# A nanobody against a bacterial 4-vinyl reductase (4VR) domain-containing protein

Target sequence: MADPRDMILGEIQVAASKAMGSSAGAMMRQAGLKASHKIWPELPAGLSVEEAGKIMREGISGIKGFGSFSACEEDGLVKIAFSDCYFASLSADSGQPCGQQPICYFGFGLVEETLARLTGKRTKVELISRDEANGVCHETATPR

Starting nanobody, numbered sequentially along its chain: EVQLVESGGGLVQAGGSLRLSCVASGITSDYNVLAWYRQPPGNERDWVATIDQWDTYYADSVKGRFTVSRDNAKNTLYLQMNSLEPEDTATYYCWDFDDNIWGQGTLVTVSS

Modelled complex:
Amino acid sequence: MADPRDMILGEIQVAASKAMGSSAGAMMRQAGLKASHKIWPELPAGLSVEEAGKIMREGISGIKGFGSFSACEEDGLVKIAFSDCYFASLSADSGQPCGQQPICYFGFGLVEETLARLTGKRTKVELISRDEANGVCHETATPR
Amino acid sequence: EVQLVESGGGLVQAGGSLRLSCVASGITSDYNVLAWYRQPPGNERDWVATIDQWDTYYADSVKGRFTVSRDNAKNTLYLQMNSLEPEDTATYYCWDFDDNIWGQGTLVTVSS
Repeated sequence: MADPRDMILGEIQVAASKAMGSSAGAMMRQAGLKASHKIWPELPAGLSVEEAGKIMREGISGIKGFGSFSACEEDGLVKIAFSDCYFASLSADSGQPCGQQPICYFGFGLVEETLARLTGKRTKVELISRDEANGVCHETATPR
Repeated sequence: EVQLVESGGGLVQAGGSLRLSCVASGITSDYNVLAWYRQPPGNERDWVATIDQWDTYYADSVKGRFTVSRDNAKNTLYLQMNSLEPEDTATYYCWDFDDNIWGQGTLVTVSS
């Protein structure tokens, strides 16, 4: 159960939260933004959400164990499902609920920046709910 | 290279208000994470407030009294401090997370 990577990331996350409060989450979001450019040095622009979702799903699936991504537009709202998240085991070790940890903001930032690059529309990603039985985080991306 | 310069510190009576400014020179992004920290005399530097592209964040000790804001056209970060208490006495620093650059600080003294 305890992966050494999870233990190390968990302790780093705890230290960051103690030192920075909620700034740890903001900084993780910024780290995710920067990671978008490292994962995809070049991306097409002007795509629909559905087209962007396919590119993101493919790229994320190429990162072993990171998780599975999908996005669609429904009633004018971008809906995101992120399943089998790499960080899910940290929740079990830390005692904090999935979706509330600073490291989750890394994923939000990654998705936000990548969607903006592909679609041209900057949106904020927020967790709506977590389906623990199926290991899925349901999120939205909304203009702000 | 980014440089940060704080101003607006001074002596103020308890209950009073002060507005700090942090002017950035050089290239900054509208998306940089910017923060205020403070160092009370003889103590560690403590986090006060942060602003990112979406939200603002506050230490519990300042919530409801302090407001962080930014004016990207002027490359300026602000901290509005209301209902000041003697415990707010400190040197206040601005910090650019993305560039890891600190300002030189501005002293705020709150008298009882």

Every structure and binding outcome described here came from prediction, and none was measured.

## CDR3 and the target helix

The first round paired F97Y with D98S. The binder's F97 lay against target M27 and Q30, while D98 hydrogen-bonded to Q30 and formed a salt bridge with K34. The predicted verdict was destabilizing for binding, and the starting design remained the reference. Y97 kept the phenylalanine's contacts and S98 still bonded to Q30, but a backbone hydrogen bond replaced the salt bridge. Losing the charge was a plausible cause, although the edits were not separated.

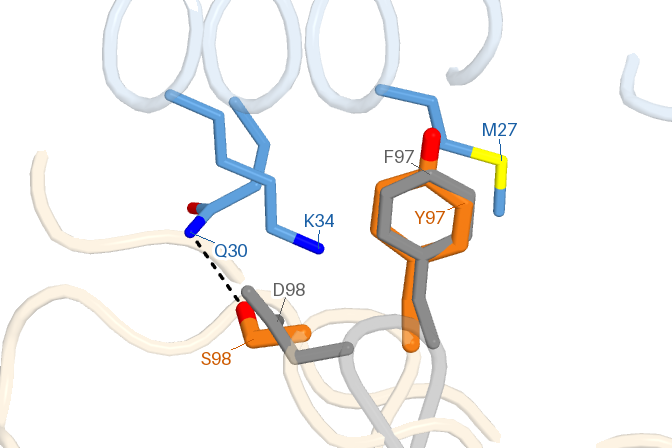
F97Y and D98S beside target M27, Q30 and K34, with old side chains in gray, new ones in orange and target residues in blue. Here and below, any dashes link polar atoms that lie close in one sampled model; the text goes by what most predictions agree on, which may be fewer bonds.

## CDR2 and CDR1 near the target's basic patch

Round 2 made W54R in CDR2. The tryptophan nestled among target R29, E112, R122, T123, K124 and R144, donating a hydrogen bond to E112. Per the model, the edit probably impaired recognition severely. R54 reached K124, R144 and the backbone of P143, but lost the rest of the site. An indole can lie flat against long arginine and lysine side chains, whereas another positive charge was probably unwelcome among them.

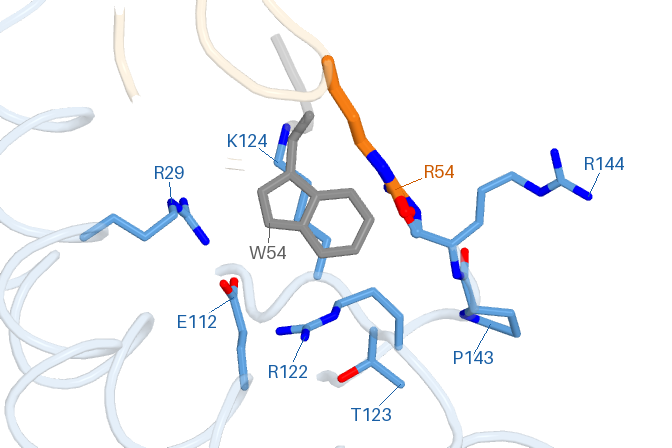
W54R among target R29, E112, R122, T123, K124, P143 and R144.

Round 3 combined Y31P in CDR1 with D55R in CDR2. The binder's Y31 touched target R122 and bonded through its backbone to Q30, and D55 formed a salt bridge with target K124. The pair sharply lowered predicted affinity. No reliable bound arrangement emerged, so there were no new contacts to inspect. Proline could have distorted the loop, or arginine could have repelled K124.

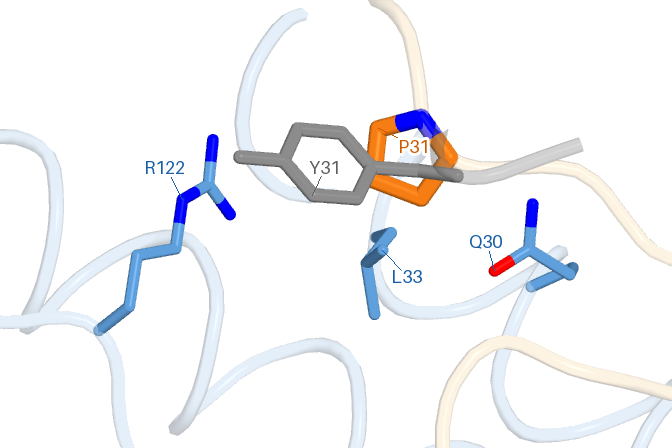
Y31P near target Q30, L33 and R122.

Round 4 made Y31L and V33Y, both in CDR1. Y31 still met target Q30 and R122, while V33 touched only Q30. With these edits, the binder's engagement was expected to be enhanced, and the variant became the reference. L31 preserved the tyrosine's contacts. Y33 spread across target S23, A26, M27 and Q30, hydrogen-bonding to S23, and the binder's framework Y37 gained a bond to the backbone of target A19. Better coverage of the helix may have helped, but neither edit could be credited alone.

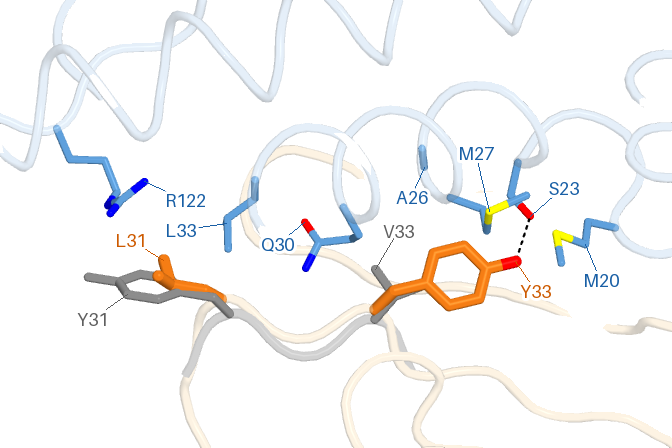
Y31L and V33Y with target M20, S23, A26, M27, Q30, L33 and R122.

## Along the CDR2 loop

Round 5 brought Q53H and Y57Q. The binder's Q53 only grazed the target around Q30 and R122, whereas Y57 rested on S23 and A26. In the computational screen, the pair was predicted to weaken binding greatly. H53 met R122, but Q57 no longer reached A26. The binder's Y33 and T50 also lost packing against S23, and Y37 lost its bond to A19. This end of the interface appeared to loosen, though either edit could have been responsible.

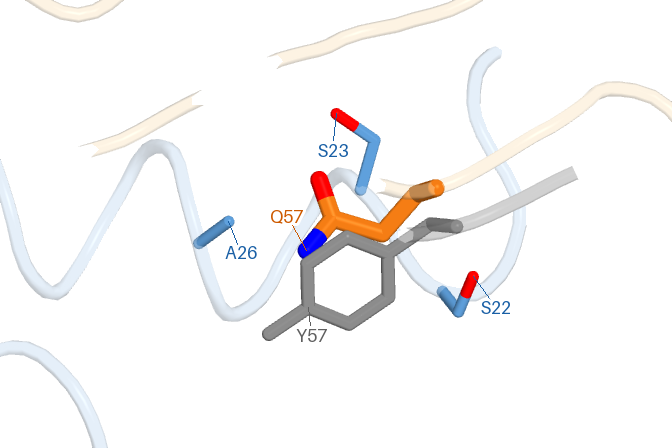
Y57Q beside target S22, S23 and A26.

Round 6 joined W54Y, at the tryptophan lodged between target E112 and the basic residues, with Y57F, at the ring over target S23 and A26. Relative to the reference, the result was modelled as a far poorer binder. F57 retained its contacts. Y54 still bonded to E112 and added a bond to the T123 backbone, but no longer lay against R122 or T123. The binder's L31 lost its contacts and D98 its bond to target Q30, suggesting a disturbance well beyond CDR2.

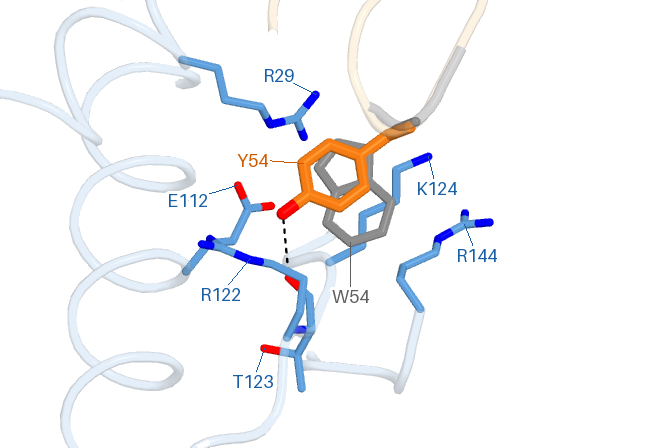
W54Y with target R29, E112, R122, T123, K124 and R144.

Round 7 tested W54Y alone, again replacing the indole that bonded to target E112. The computed verdict was destabilizing for binding, though less so than with the pair. Y54 sat as in the previous round, and the same L31 and D98 contacts vanished, despite a new salt bridge from binder D52 to target R29. The smaller ring probably filled the site less well. The comparison also implied that Y57F had carried its own cost, which its contacts did not explain.

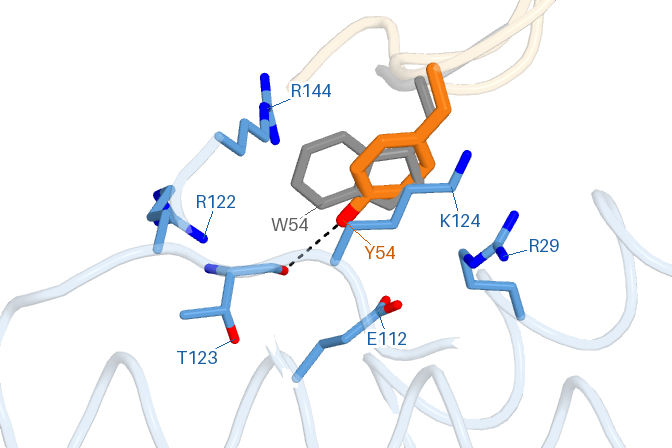
The single edit W54Y among target R29, E112, R122, T123, K124 and R144.

## CDR3 beside target K34

Round 8 made D98Y. In this reference, the aspartate hydrogen-bonded to target Q30 and touched K34, bonding to it through the backbone. The model indicated that the edit probably impaired recognition to a large degree. Y98 stayed against K34 but made neither hydrogen bond, and the binder's L31 lost hold of target Q30 and R122. A bulky neutral ring seemed a poor substitute for a small carboxylate between an amide and a lysine.

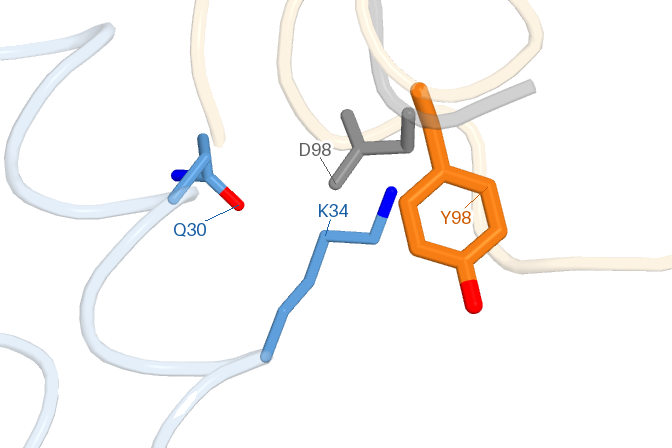
D98Y next to target Q30 and K34.

## The rim and the helix face

Round 9 made Y58L, at a CDR2 residue that merely brushed target S22. The edit kept predicted affinity about unchanged and was not carried forward. L58 was equally peripheral, so the ring had probably contributed little to the interface.

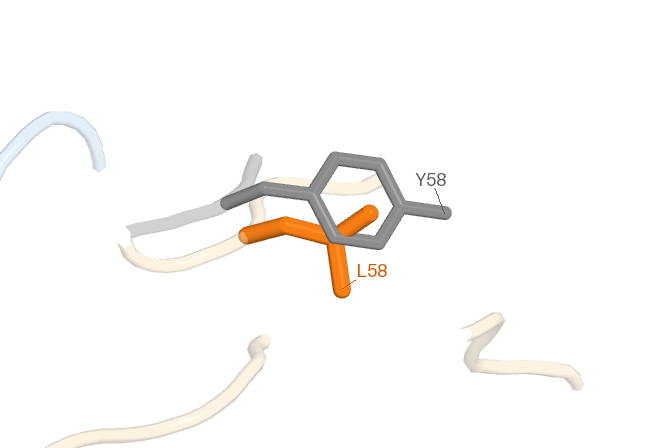
Y58L, with no target residue close enough to be drawn.

Round 10 paired Y33F with Y57D. The binder's Y33 covered target S23, A26, M27 and Q30 and bonded to S23, while Y57 lay over S23 and A26. With both edits, engagement was expected to be roughly preserved, and the reference stood. F33 gave up S23 but reached M20, and D57 exchanged ring packing for hydrogen bonds to S22 and S23. The hydroxyl at position 33 thus appeared dispensable, although gains and losses from the two edits may have cancelled.

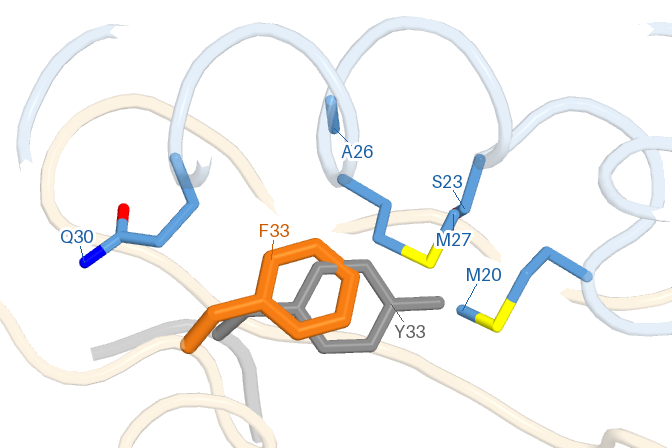
Y33F facing target M20, S23, A26, M27 and Q30.

Round 11 made D52Y, at a CDR2 residue in only faint contact with target A26. The screen predicted that binding would stay about the same, and the edit was set aside. Y52 lay against A26, R29 and Q30 and hydrogen-bonded to Q30. However, the binder's L31 lost its contacts and Y33 lost Q30. The new ring apparently displaced existing interactions as much as it added to them.

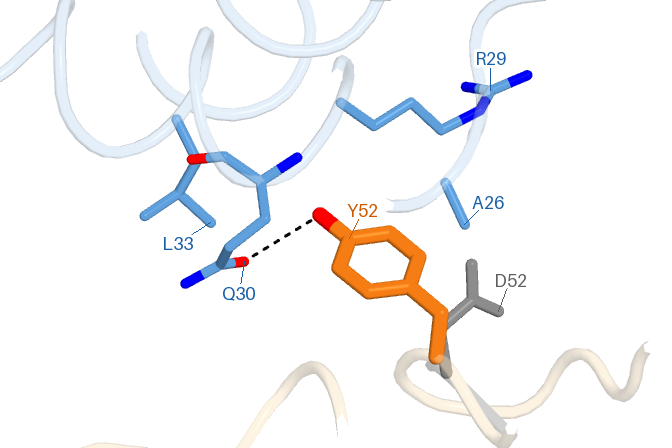
D52Y near target A26, R29, Q30 and L33.

Round 12 made Y33L, removing the ring that spanned target S23, A26, M27 and Q30 along with its bond to S23. The variant was modelled as a better binder than the reference, and replaced it. L33 touched only A26 and Q30, while the binder's D98 regained packing against Q30 and again formed a salt bridge with K34. The leucine's sparser contacts did not explain the gain. A medium-sized hydrophobic side chain may have let the neighboring loops seat more comfortably.

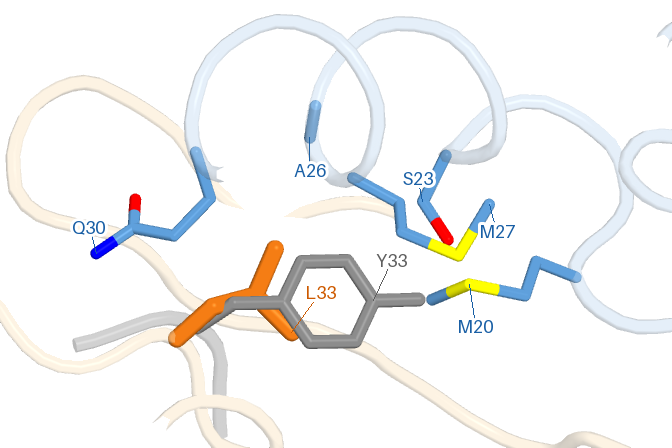
Y33L opposite target M20, S23, A26, M27 and Q30.

Round 13 combined L33A with Y57F. The binder's L33 met target A26 and Q30, and Y57 met S23 and A26. The predicted verdict was strongly destabilizing for binding. A33 reached only Q30, while F57 kept its contacts and added S22. The binder's Y37, T50 and W95 lost, respectively, the bond to target A19, packing against S23 and contact with M20. Alanine may have left a gap, but Y57F was already suspect and could have shared the blame.

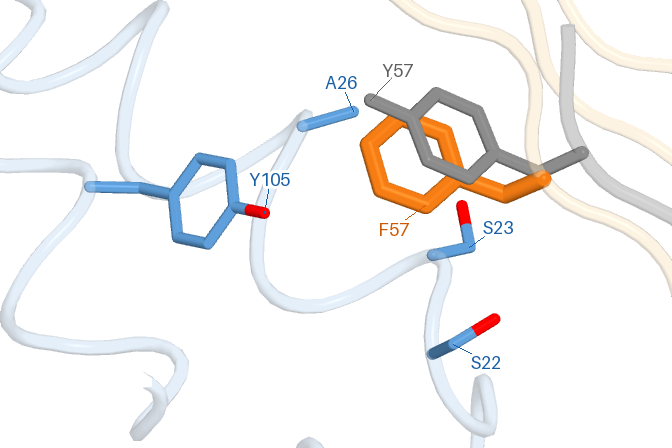
Y57F with target S22, S23, A26 and Y105.

## The binder's aspartates facing the helix

Round 14 made D52L and D98Q. The binder's D52 scarcely reached target A26, whereas D98 held Q30 by a hydrogen bond and K34 by a salt bridge. Per the model, the pair probably impaired recognition severely. The complex could not be placed with confidence. Glutamine cannot form the salt bridge, which offered one explanation, but D52L was never tested alone.

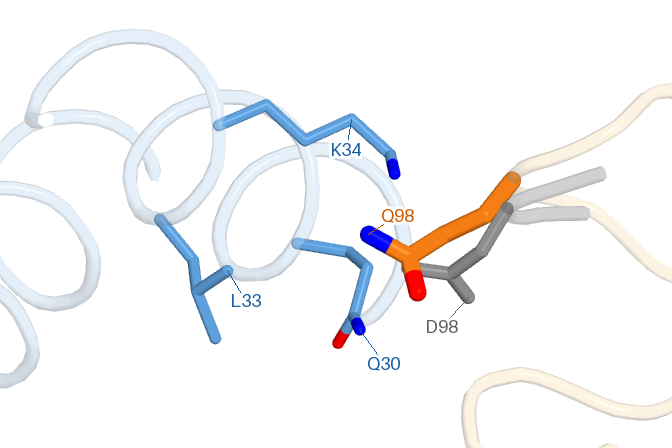
D98Q laid onto the reference's pose, near target Q30, L33 and K34.

Round 15 made D98L alone, replacing the same partner of target Q30 and K34. The edit lowered predicted affinity and was not kept. L98 still touched K34 but lost both the salt bridge and all contact with Q30. Since leucine resembles aspartate in size and branching, the result suggested that this position depended on the carboxylate itself.

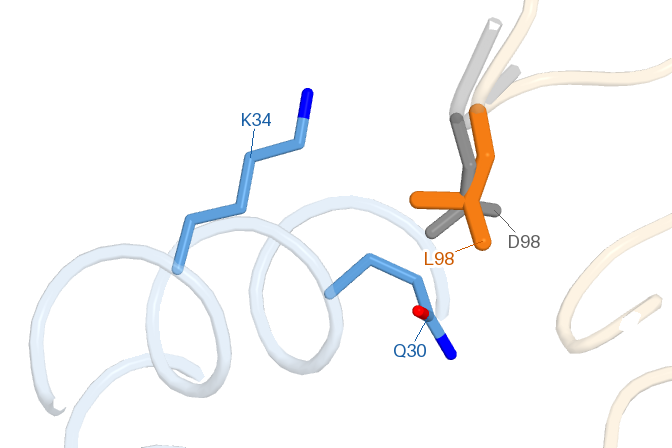
D98L beside target Q30 and K34.

## The interface as a whole

The best design overall came from round 12, and differed from the start by Y31L and V33L, the latter reached by way of tyrosine. It had a confidently modelled interface and was predicted to bind far better than the starting nanobody.

Final sequence: EVQLVESGGGLVQAGGSLRLSCVASGITSDLNLLAWYRQPPGNERDWVATIDQWDTYYADSVKGRFTVSRDNAKNTLYLQMNSLEPEDTATYYCWDFDDNIWGQGTLVTVSS

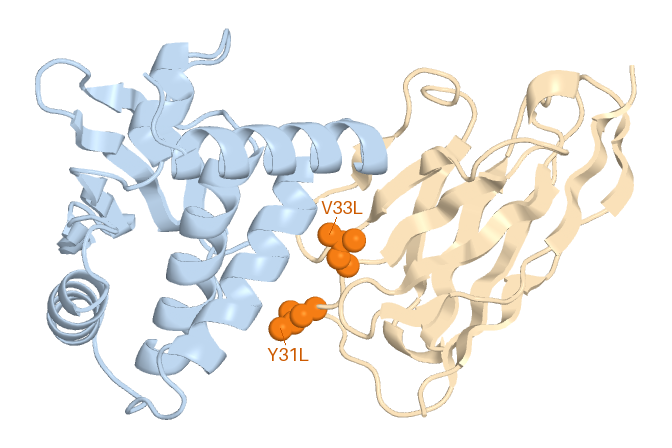
The final complex, with the target in pale blue, the binder in pale orange and side chains that differ from the start as orange spheres.

The predictions favored a binder with a broad tryptophan at position 54, lying in the target's basic patch and bonding to E112, and an aspartate at 98, facing target Q30 and K34. Between them, leucine at binder position 33 best suited the helix face at A26 and Q30. Leucine at 31 kept the contacts with target Q30 and R122, although its separate contribution was unknown.

Tyrosine remained the safest choice at binder position 57, with aspartate tolerated alongside F33. The binder's D55 paired with target K124 and F97 covered M27 and Q30, but neither was tested alone. Its Y37, W47, T50 and W95, never edited, held the target stretch from A19 to S23. Position 58 accepted leucine and position 52 tyrosine, without predicted benefit.

The predictions argued against a smaller ring or a positive charge at 54, a neutral side chain at 98 and, less directly, phenylalanine at 57. Proline at 31, alanine at 33, leucine at 52, histidine at 53, arginine at 55, glutamine at 57 and tyrosine at 97 appeared only in unfavorable pairs and warranted caution. Added contacts were no guarantee of better predicted binding when they came at the expense of existing ones.